The starting design is a 73-residue helical minibinder that lays its second and third helices against a eukaryotic superoxide dismutase.

Target sequence: MAGKEAPSITDLQKGAFKAGGPTRNAGGGHYNHALFWKTMGPAKESGSPSPALAKAIDEAFGSMDEMKAKFNAAATGQFGSGWSWLGVQADGKLAVVGTPNQDNPLMEGATATPMNVILGCDVWEHAYYLKYQNRRPEYVENWWNVVNWGYVSEIYDKYASKGMPVPVEG

Starting binder sequence: MSELRRLIEEILYSILDEVIELREENPDISSAVLREEFMYRMHEYQVKMIGNPELIDIFFEVRDEVEEDLRRR

In silico complex, binder last:
Amino acid sequence: MAGKEAPSITDLQKGAFKAGGPTRNAGGGHYNHALFWKTMGPAKESGSPSPALAKAIDEAFGSMDEMKAKFNAAATGQFGSGWSWLGVQADGKLAVVGTPNQDNPLMEGATATPMNVILGCDVWEHAYYLKYQNRRPEYVENWWNVVNWGYVSEIYDKYASKGMPVPVEG
Amino acid sequence: MSELRRLIEEILYSILDEVIELREENPDISSAVLREEFMYRMHEYQVKMIGNPELIDIFFEVRDEVEEDLRRR
Repeated sequence: MAGKEAPSITDLQKGAFKAGGPTRNAGGGHYNHALFWKTMGPAKESGSPSPALAKAIDEAFGSMDEMKAKFNAAATGQFGSGWSWLGVQADGKLAVVGTPNQDNPLMEGATATPMNVILGCDVWEHAYYLKYQNRRPEYVENWWNVVNWGYVSEIYDKYASKGMPVPVEG
Repeated sequence: MSELRRLIEEILYSILDEVIELREENPDISSAVLREEFMYRMHEYQVKMIGNPELIDIFFEVRDEVEEDLRRR
């Protein structure tokens, strides 16, 4: 009735790594780019994390700056094309992990750190190459300025903190 | 409004026109699929503008306006 008979792109992520081929590559790309799209906005509207998300960041990393440092390290350490992620692990604690290509931490088997992601940064070569001439760290630093923390906090509160994958369909 | 904003508007509304034409050519296409198509066409511009602080704020403001326009149609 409510569309549960056909799996959504979000529902397909768990099995996508083992499925391989277009399900992994195109399905992962779709999810990853949709989340990237939704979590960005004008810098003057970037804001700050909600109290709940800020507390979770402090508990997991010590501070916002330490979280960003780990995120940036995962982004620059993701050699070649890939993504850096912030998400909620099964135990409810936030973590940071990088994934290659169009893999993401929702995909069972794709990373040692499975999690429901709330924020991701596209660090594929074409994402930064023309402007930054392989200066990936500068690209990621500029990206932090346009993260929509209101939306990231909303999807944390509504989905990820409750052990649910963040939907990107709507 | 700035000349940069007008140029960005021209680009992004051109993408909106392309997506609306897609709906006219495919009347059964869902609004979710149209928004996905809009997102993918915008992605290359979005990524290129992240590195330019003067452009990126304008881009996201216009992106949000155009996306709202698509949603209402």

Every structure and binding effect described here is a computational prediction, not a measurement.

Along the binder's second helix, E36 and Y40 meet target H30, H43 hydrogen-bonds to target H33 and D122, and I50 rests among target M40, Y139, N142 and W143. From the third helix, D57, F60 and E61 follow the target loop running from M40 to K44. Both helices touch target W37. Each round makes changes to the template, meaning the best binder so far.

Is binding to the target preserved in the variant carrying H43E and Q46M? It is predicted to be preserved and greatly improved. Binder E43 keeps the hydrogen bond to target H33 and trades the one to D122 for one to H126, although it lies near D122's like charge. Where Q46 touches only target M40, methionine also reaches F36 and W37, plausibly a good match for that nonpolar patch. The binder shifts, and neither change can take sole credit. Both enter the template.

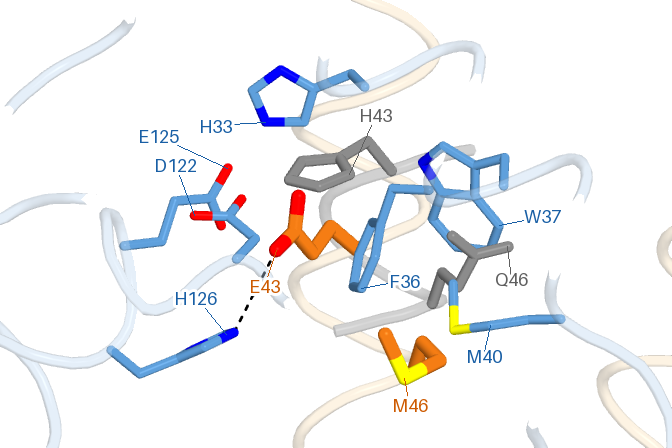
H43E and Q46M near target H33, F36, W37, M40, D122 and H126, with old side chains gray, new ones orange and target residues blue. Only one of the repeated predictions is pictured each time, with dashes for its possible hydrogen bonds; the text counts only contacts that most of the models share.

Are Y40M, F60Y and R63I expected to increase affinity? No, a large decrease is expected. Binder R63 hydrogen-bonds to the target backbone at W37 and M40, which an isoleucine side chain cannot do. Tyrosine at 60 loses phenylalanine's contacts with target M40 and V146. The new methionine settles against target H33, apparently too little to compensate.

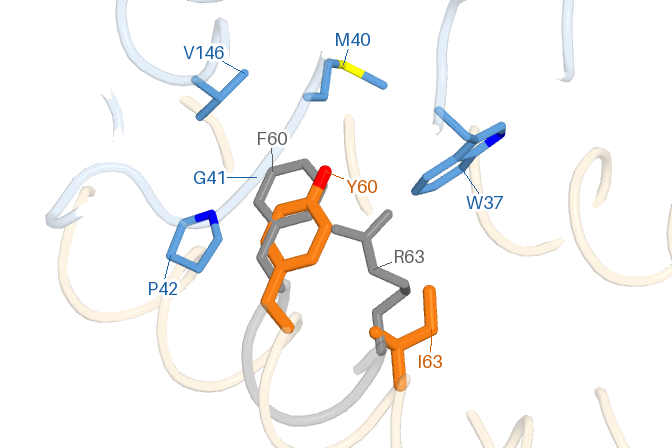
F60Y and R63I beside target W37, M40, G41, P42 and V146.

Would M46I, I50A and R63K give the target a stronger partner than the template? No, a much weaker one is predicted. Branched I46 retains target W37 but lets go of F36 and M40. Alanine at 50 only grazes target N142, leaving Y139, W143 and V146 behind. Lysine at 63 leans on target W37 without arginine's backbone hydrogen bonds. Any of these losses could matter.

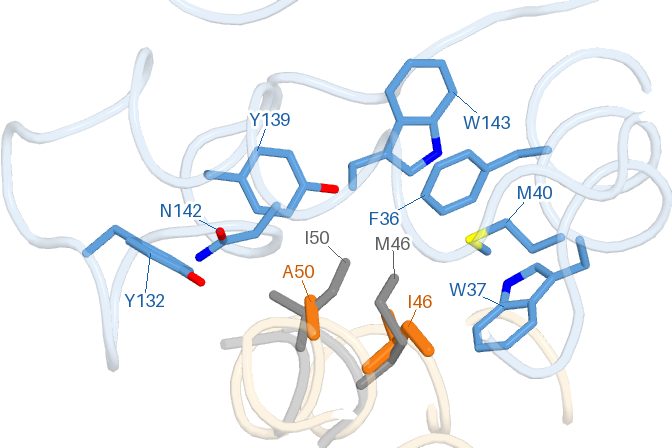
I50A and M46I among target F36, W37, M40, Y139, N142 and W143.

Suppose E43L, G51A and P53L are introduced. What happens to binding? It is predicted to improve greatly. Leucine at 43 gives up the hydrogen bonds to target H33 and H126 but stays against W37, and removing a negative charge beside target D122 may relieve repulsion. Binder L53 reaches target N145, where proline has no lasting contact, while A51, like glycine, only brushes the surface. Binder E36 and E67 also regain hydrogen bonds to target H30 and W37. All three changes join M46 in the template.

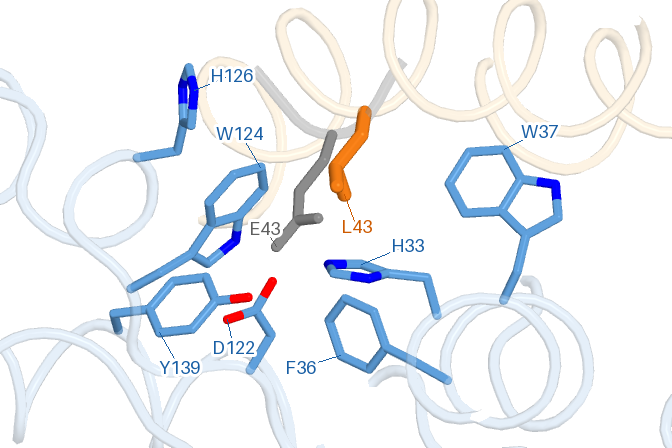
E43L with target H33, F36, W37, D122 and H126.

Does binding survive Y40N, L43E and I50L? It is predicted to be sharply reduced. The short asparagine loses tyrosine's hydrogen bond and packing with target H33, and glutamate returns a negative charge to the neighborhood of target D122. Binder L50 keeps isoleucine's partners and adds target V146, so the contacts cast more suspicion on the other two changes.

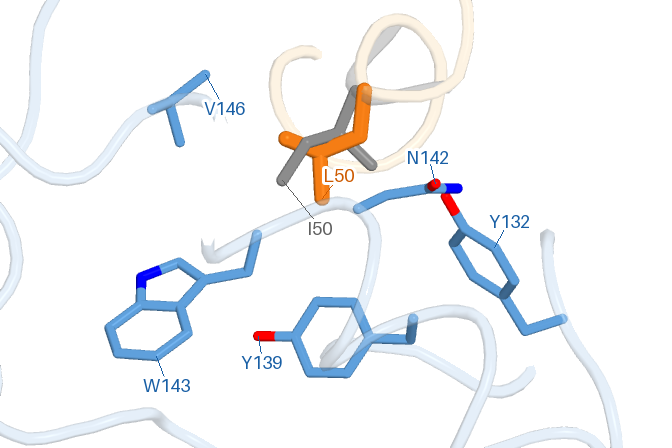
I50L beside target Y139, N142, W143 and V146.

Should we expect higher affinity from E44P, K48A and A51G? No, a decrease is expected. Alanine at 48 largely loses lysine's contact with target K131, and position 51 skims target Y132 and N142 either way. Binder position 44 has no stable contact before or after, so the interface explains little. Proline within a helix and a flexible glycine may instead unsettle the binder itself.

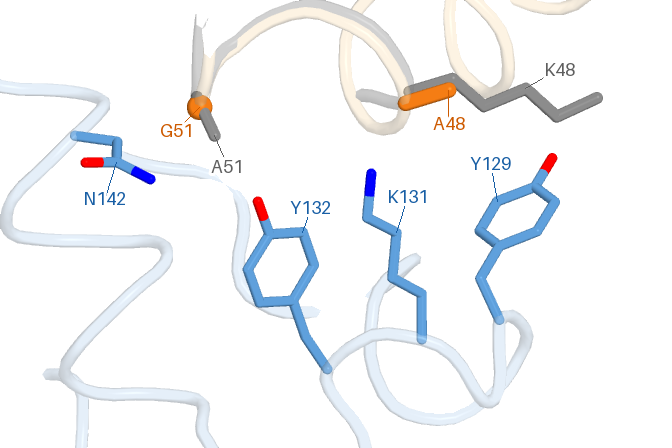
K48A and A51G near target Y129, K131, Y132 and N142.

Could V47I, I50F and D57Y make a stronger partner? No, the modelled partner is far weaker. Binder V47 sits against target Y129 and Y132, with a hydrogen bond from its backbone to Y132, and the slightly larger isoleucine loses all of this. Tyrosine at 57 finds target N145 and V146 but forfeits aspartate's hydrogen bonds to the target backbone at A43 and K44. Binder F50 still meets target Y139 and W143, so the cost may lie in those lost contacts nearby.

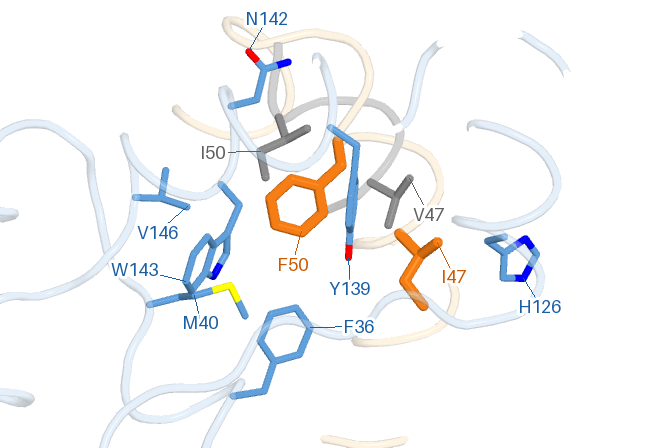
I50F and V47I with target H126, Y139, N142, W143 and V146.

What would Y40T, E44S and D57I do to binding? The prediction is a large weakening. Threonine at 40 no longer reaches target H33, and binder position 44 remains out of contact. Isoleucine at 57 touches target A43 but has no side-chain oxygen to accept the loop's backbone hydrogen bonds. The binder shifts, and its E61 loses a salt bridge to target K44.

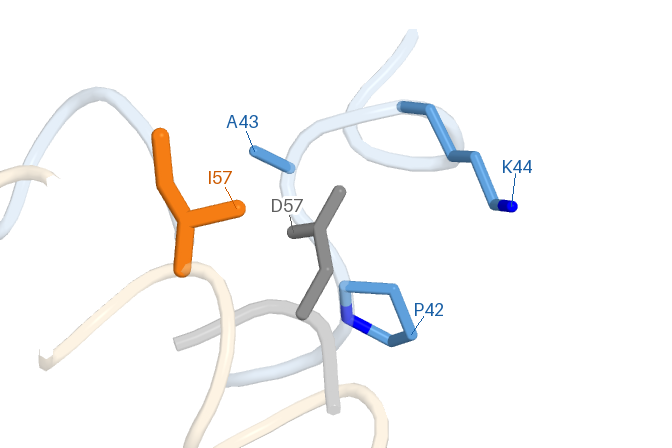
D57I beside target P42, A43 and K44.

Is binding preserved with A51N, D57Q and F60Y? No, it is predicted to fall steeply. This variant cannot be placed reliably on the target, so its contacts are unknown. In the template, A51 is peripheral, while D57 and F60 together hold the target's M40 to K44 loop. Altering both may undo that grip.

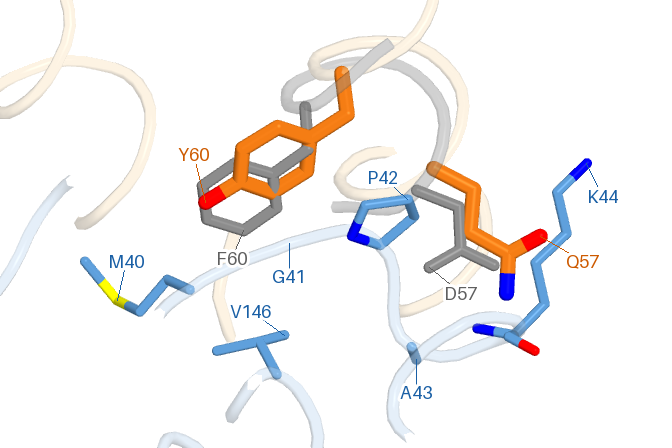
F60Y and D57Q with the target's M40 to K44 loop and V146.

Are E44P, K48A and I50L likely to raise affinity? No, the computed affinity drops. Leucine at 50 again adds target V146, while alanine at 48 nearly leaves target K131. Binder R63 loses its packing against target W37, and binder E67 its hydrogen bond there. The same losses accompany the earlier E44P variant, suggesting that proline disturbs the helix without touching the target.

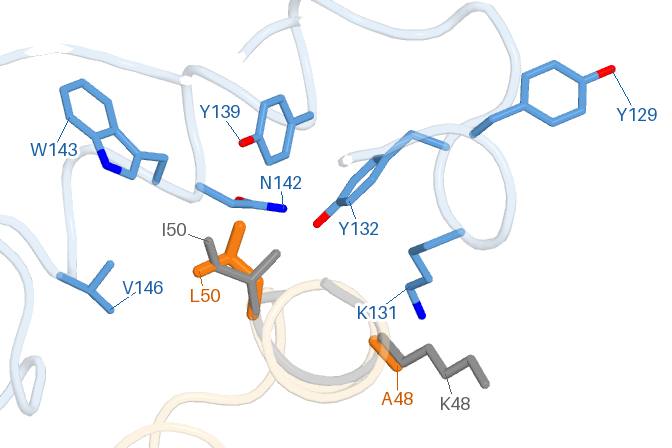
I50L and K48A near target K131, Y139, N142, W143 and V146.

Does the target gain a stronger partner from F60Y, R63K and E67D? No, a far weaker one is predicted. Tyrosine at 60 again trades target M40 and V146 for W37, lysine lacks arginine's hydrogen bonds to the target backbone, and the shorter aspartate loses glutamate's bond to target W37. Each change stays within a chemical family, so exact reach and shape seem to matter here.

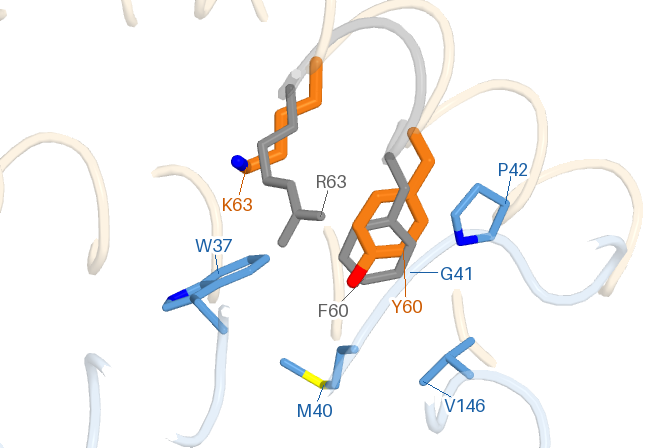
F60Y and R63K against target W37, M40, G41, P42 and V146.

Suppose the binder receives E10R and K48A. How does it fare? Predicted binding hardly changes, and the template stays as it is. Position 10, on the binder's first helix, makes no lasting target contact with either charge. Alanine at 48 gives up most of the contact with target K131, which therefore appears dispensable. That points to the accompanying changes in the earlier K48A rounds.

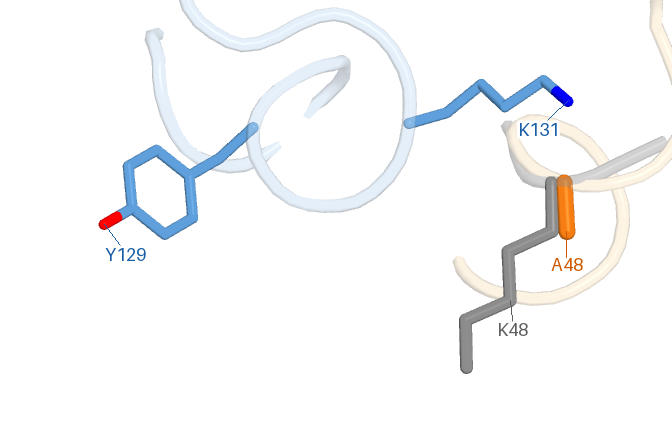
K48A next to target Y129 and K131.

Does binding hold up under L43N and K48M? No, a large reduction is predicted. Asparagine only brushes target F36 and W37, whereas leucine rests against W37. Methionine at 48 loses target K131, but that contact has just appeared dispensable. The likelier cause is a small polar side chain at 43 facing an aromatic surface.

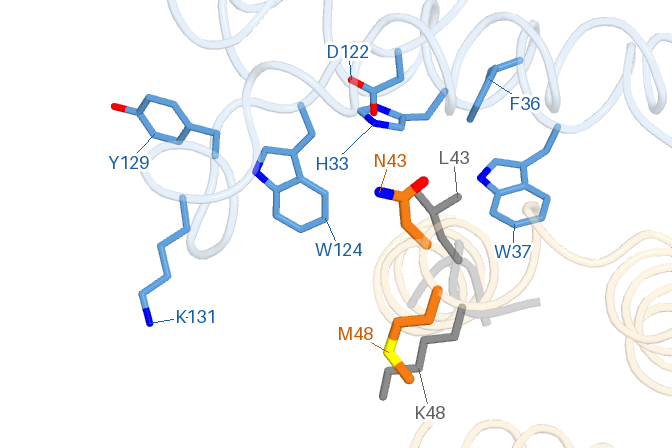
L43N and K48M with target F36, W37, D122 and K131.

Is an affinity gain expected from Y40N and I50L? No, a loss is expected. Binder N40 scarcely reaches target H33, which tyrosine both covers and hydrogen-bonds, and binder E36 loses its bond to target H30. Leucine at 50 adds target V146 as before. The looser hold on the histidines is a plausible cause, though leucine's own effect is not isolated.

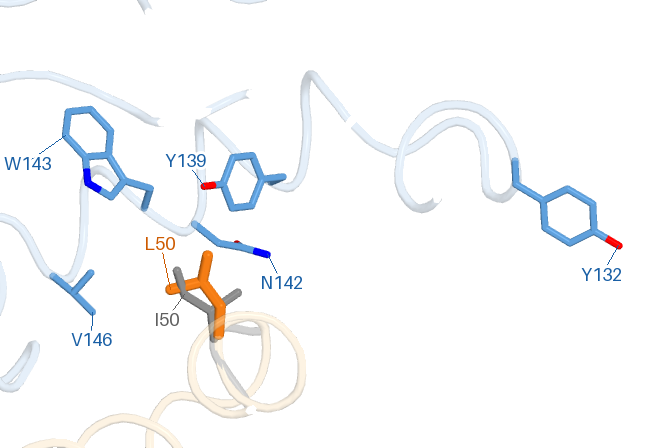
I50L among target Y132, Y139, N142, W143 and V146.

Would L43E with I50L offer the target a stronger partner? No, a much weaker one is computed. Glutamate touches target F36 and W37 but again approaches the negative D122, and binder Y40 loses target H33. Binder L50 has the same contacts as in the previous round, so the steeper drop suggests that glutamate at 43 is especially costly.

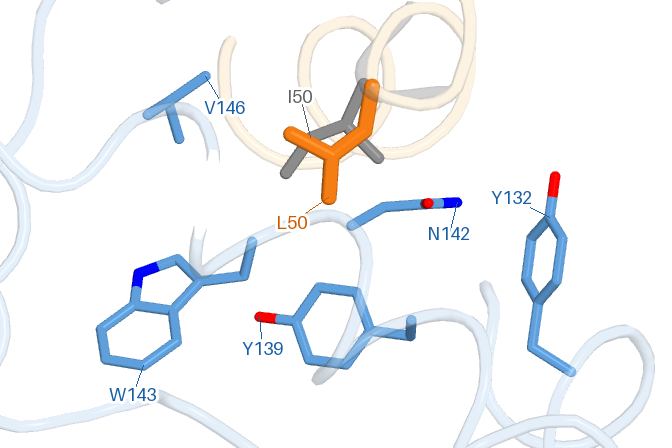
I50L facing target Y139, N142, W143 and V146.

If V47L, D57L and E67V go in, what becomes of binding? It is predicted to weaken severely. No dependable bound arrangement emerges, so only the old contacts can guide us. Nonpolar side chains cannot supply the hydrogen bonds from binder D57 to the target loop or from binder E67 to target W37, and leucine may fit target Y129 and Y132 less well than valine.

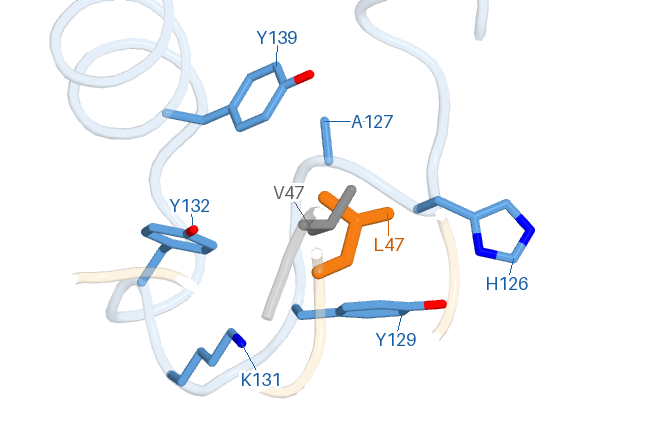
V47L, overlaid on the template's pose, near target Y129, K131 and Y132.

Is binding retained with M46V, I50F and D57I? No, it is predicted to be greatly reduced. Valine at 46 falls short of target F36 and M40, which binder F50 now touches in a shifted pose. Isoleucine at 57 again loses the hydrogen bonds to the target loop. Covering methionine's patch from another position apparently cannot offset these losses.

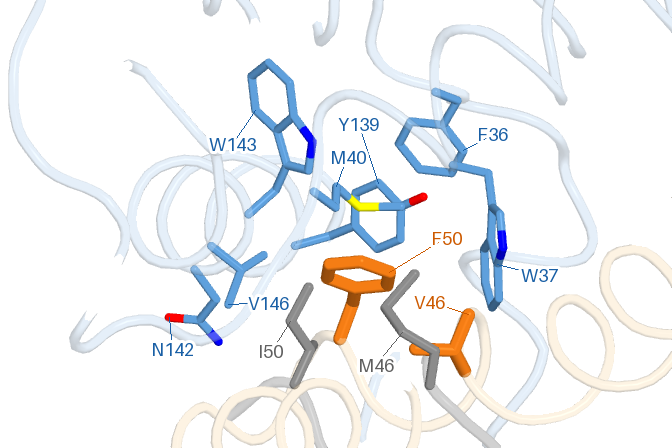
I50F and M46V with target F36, W37, M40, Y139 and W143.

Can we expect I50T and F60A to increase affinity? No, a large decrease is expected. The variant's placement is too uncertain to read contacts from. In the template, I50 lies against target Y139, N142 and W143, and F60 covers target M40, G41, P42 and V146. A polar threonine and a small alanine probably remove too much nonpolar surface.

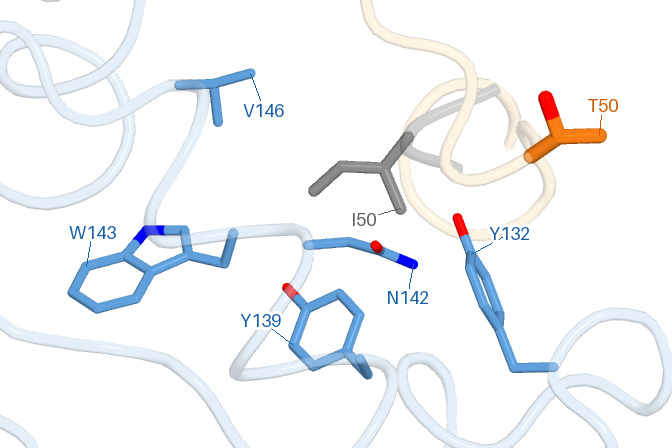
I50T, overlaid on the template's pose, near target Y139, N142 and W143.

The best design overall is the template from the fourth round. It carries H43L, Q46M, G51A and P53L relative to the start and is predicted to bind far better, with a confidently modelled interface.

Final binder sequence: MSELRRLIEEILYSILDEVIELREENPDISSAVLREEFMYRMLEYMVKMIANLELIDIFFEVRDEVEEDLRRR

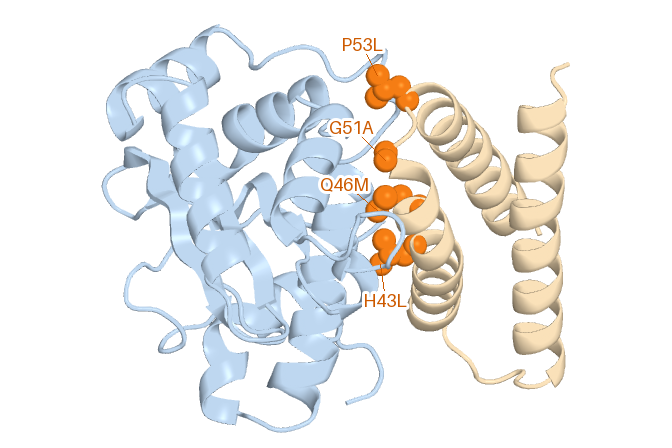
The final complex, with the target pale blue, the binder pale orange and side chains that differ from the start as orange spheres.

For this target, the predictions favor a closely fitted nonpolar center: leucine at binder position 43 against target W37, methionine at 46 reaching target F36 and M40, valine at 47 beside target Y129 and Y132, isoleucine at 50 against target Y139 and W143, and phenylalanine at 60 on the target loop. Leucine at 53 extends this surface to target N145.

Around that center, they favor hydrogen bonds from side chains of suitable reach: binder E36 and Y40 to target H30 and H33, binder D57 and R63 to the target backbone, and binder E67 to target W37. Binder positions 10 and 48 look more tolerant. Since the changes come in groups, these individual preferences are inferences. The predictions argue against an acidic or small polar residue at 43, proline within the second helix, shrinking the nonpolar anchors, and swaps such as F60Y or R63K that look conservative but give up specific contacts.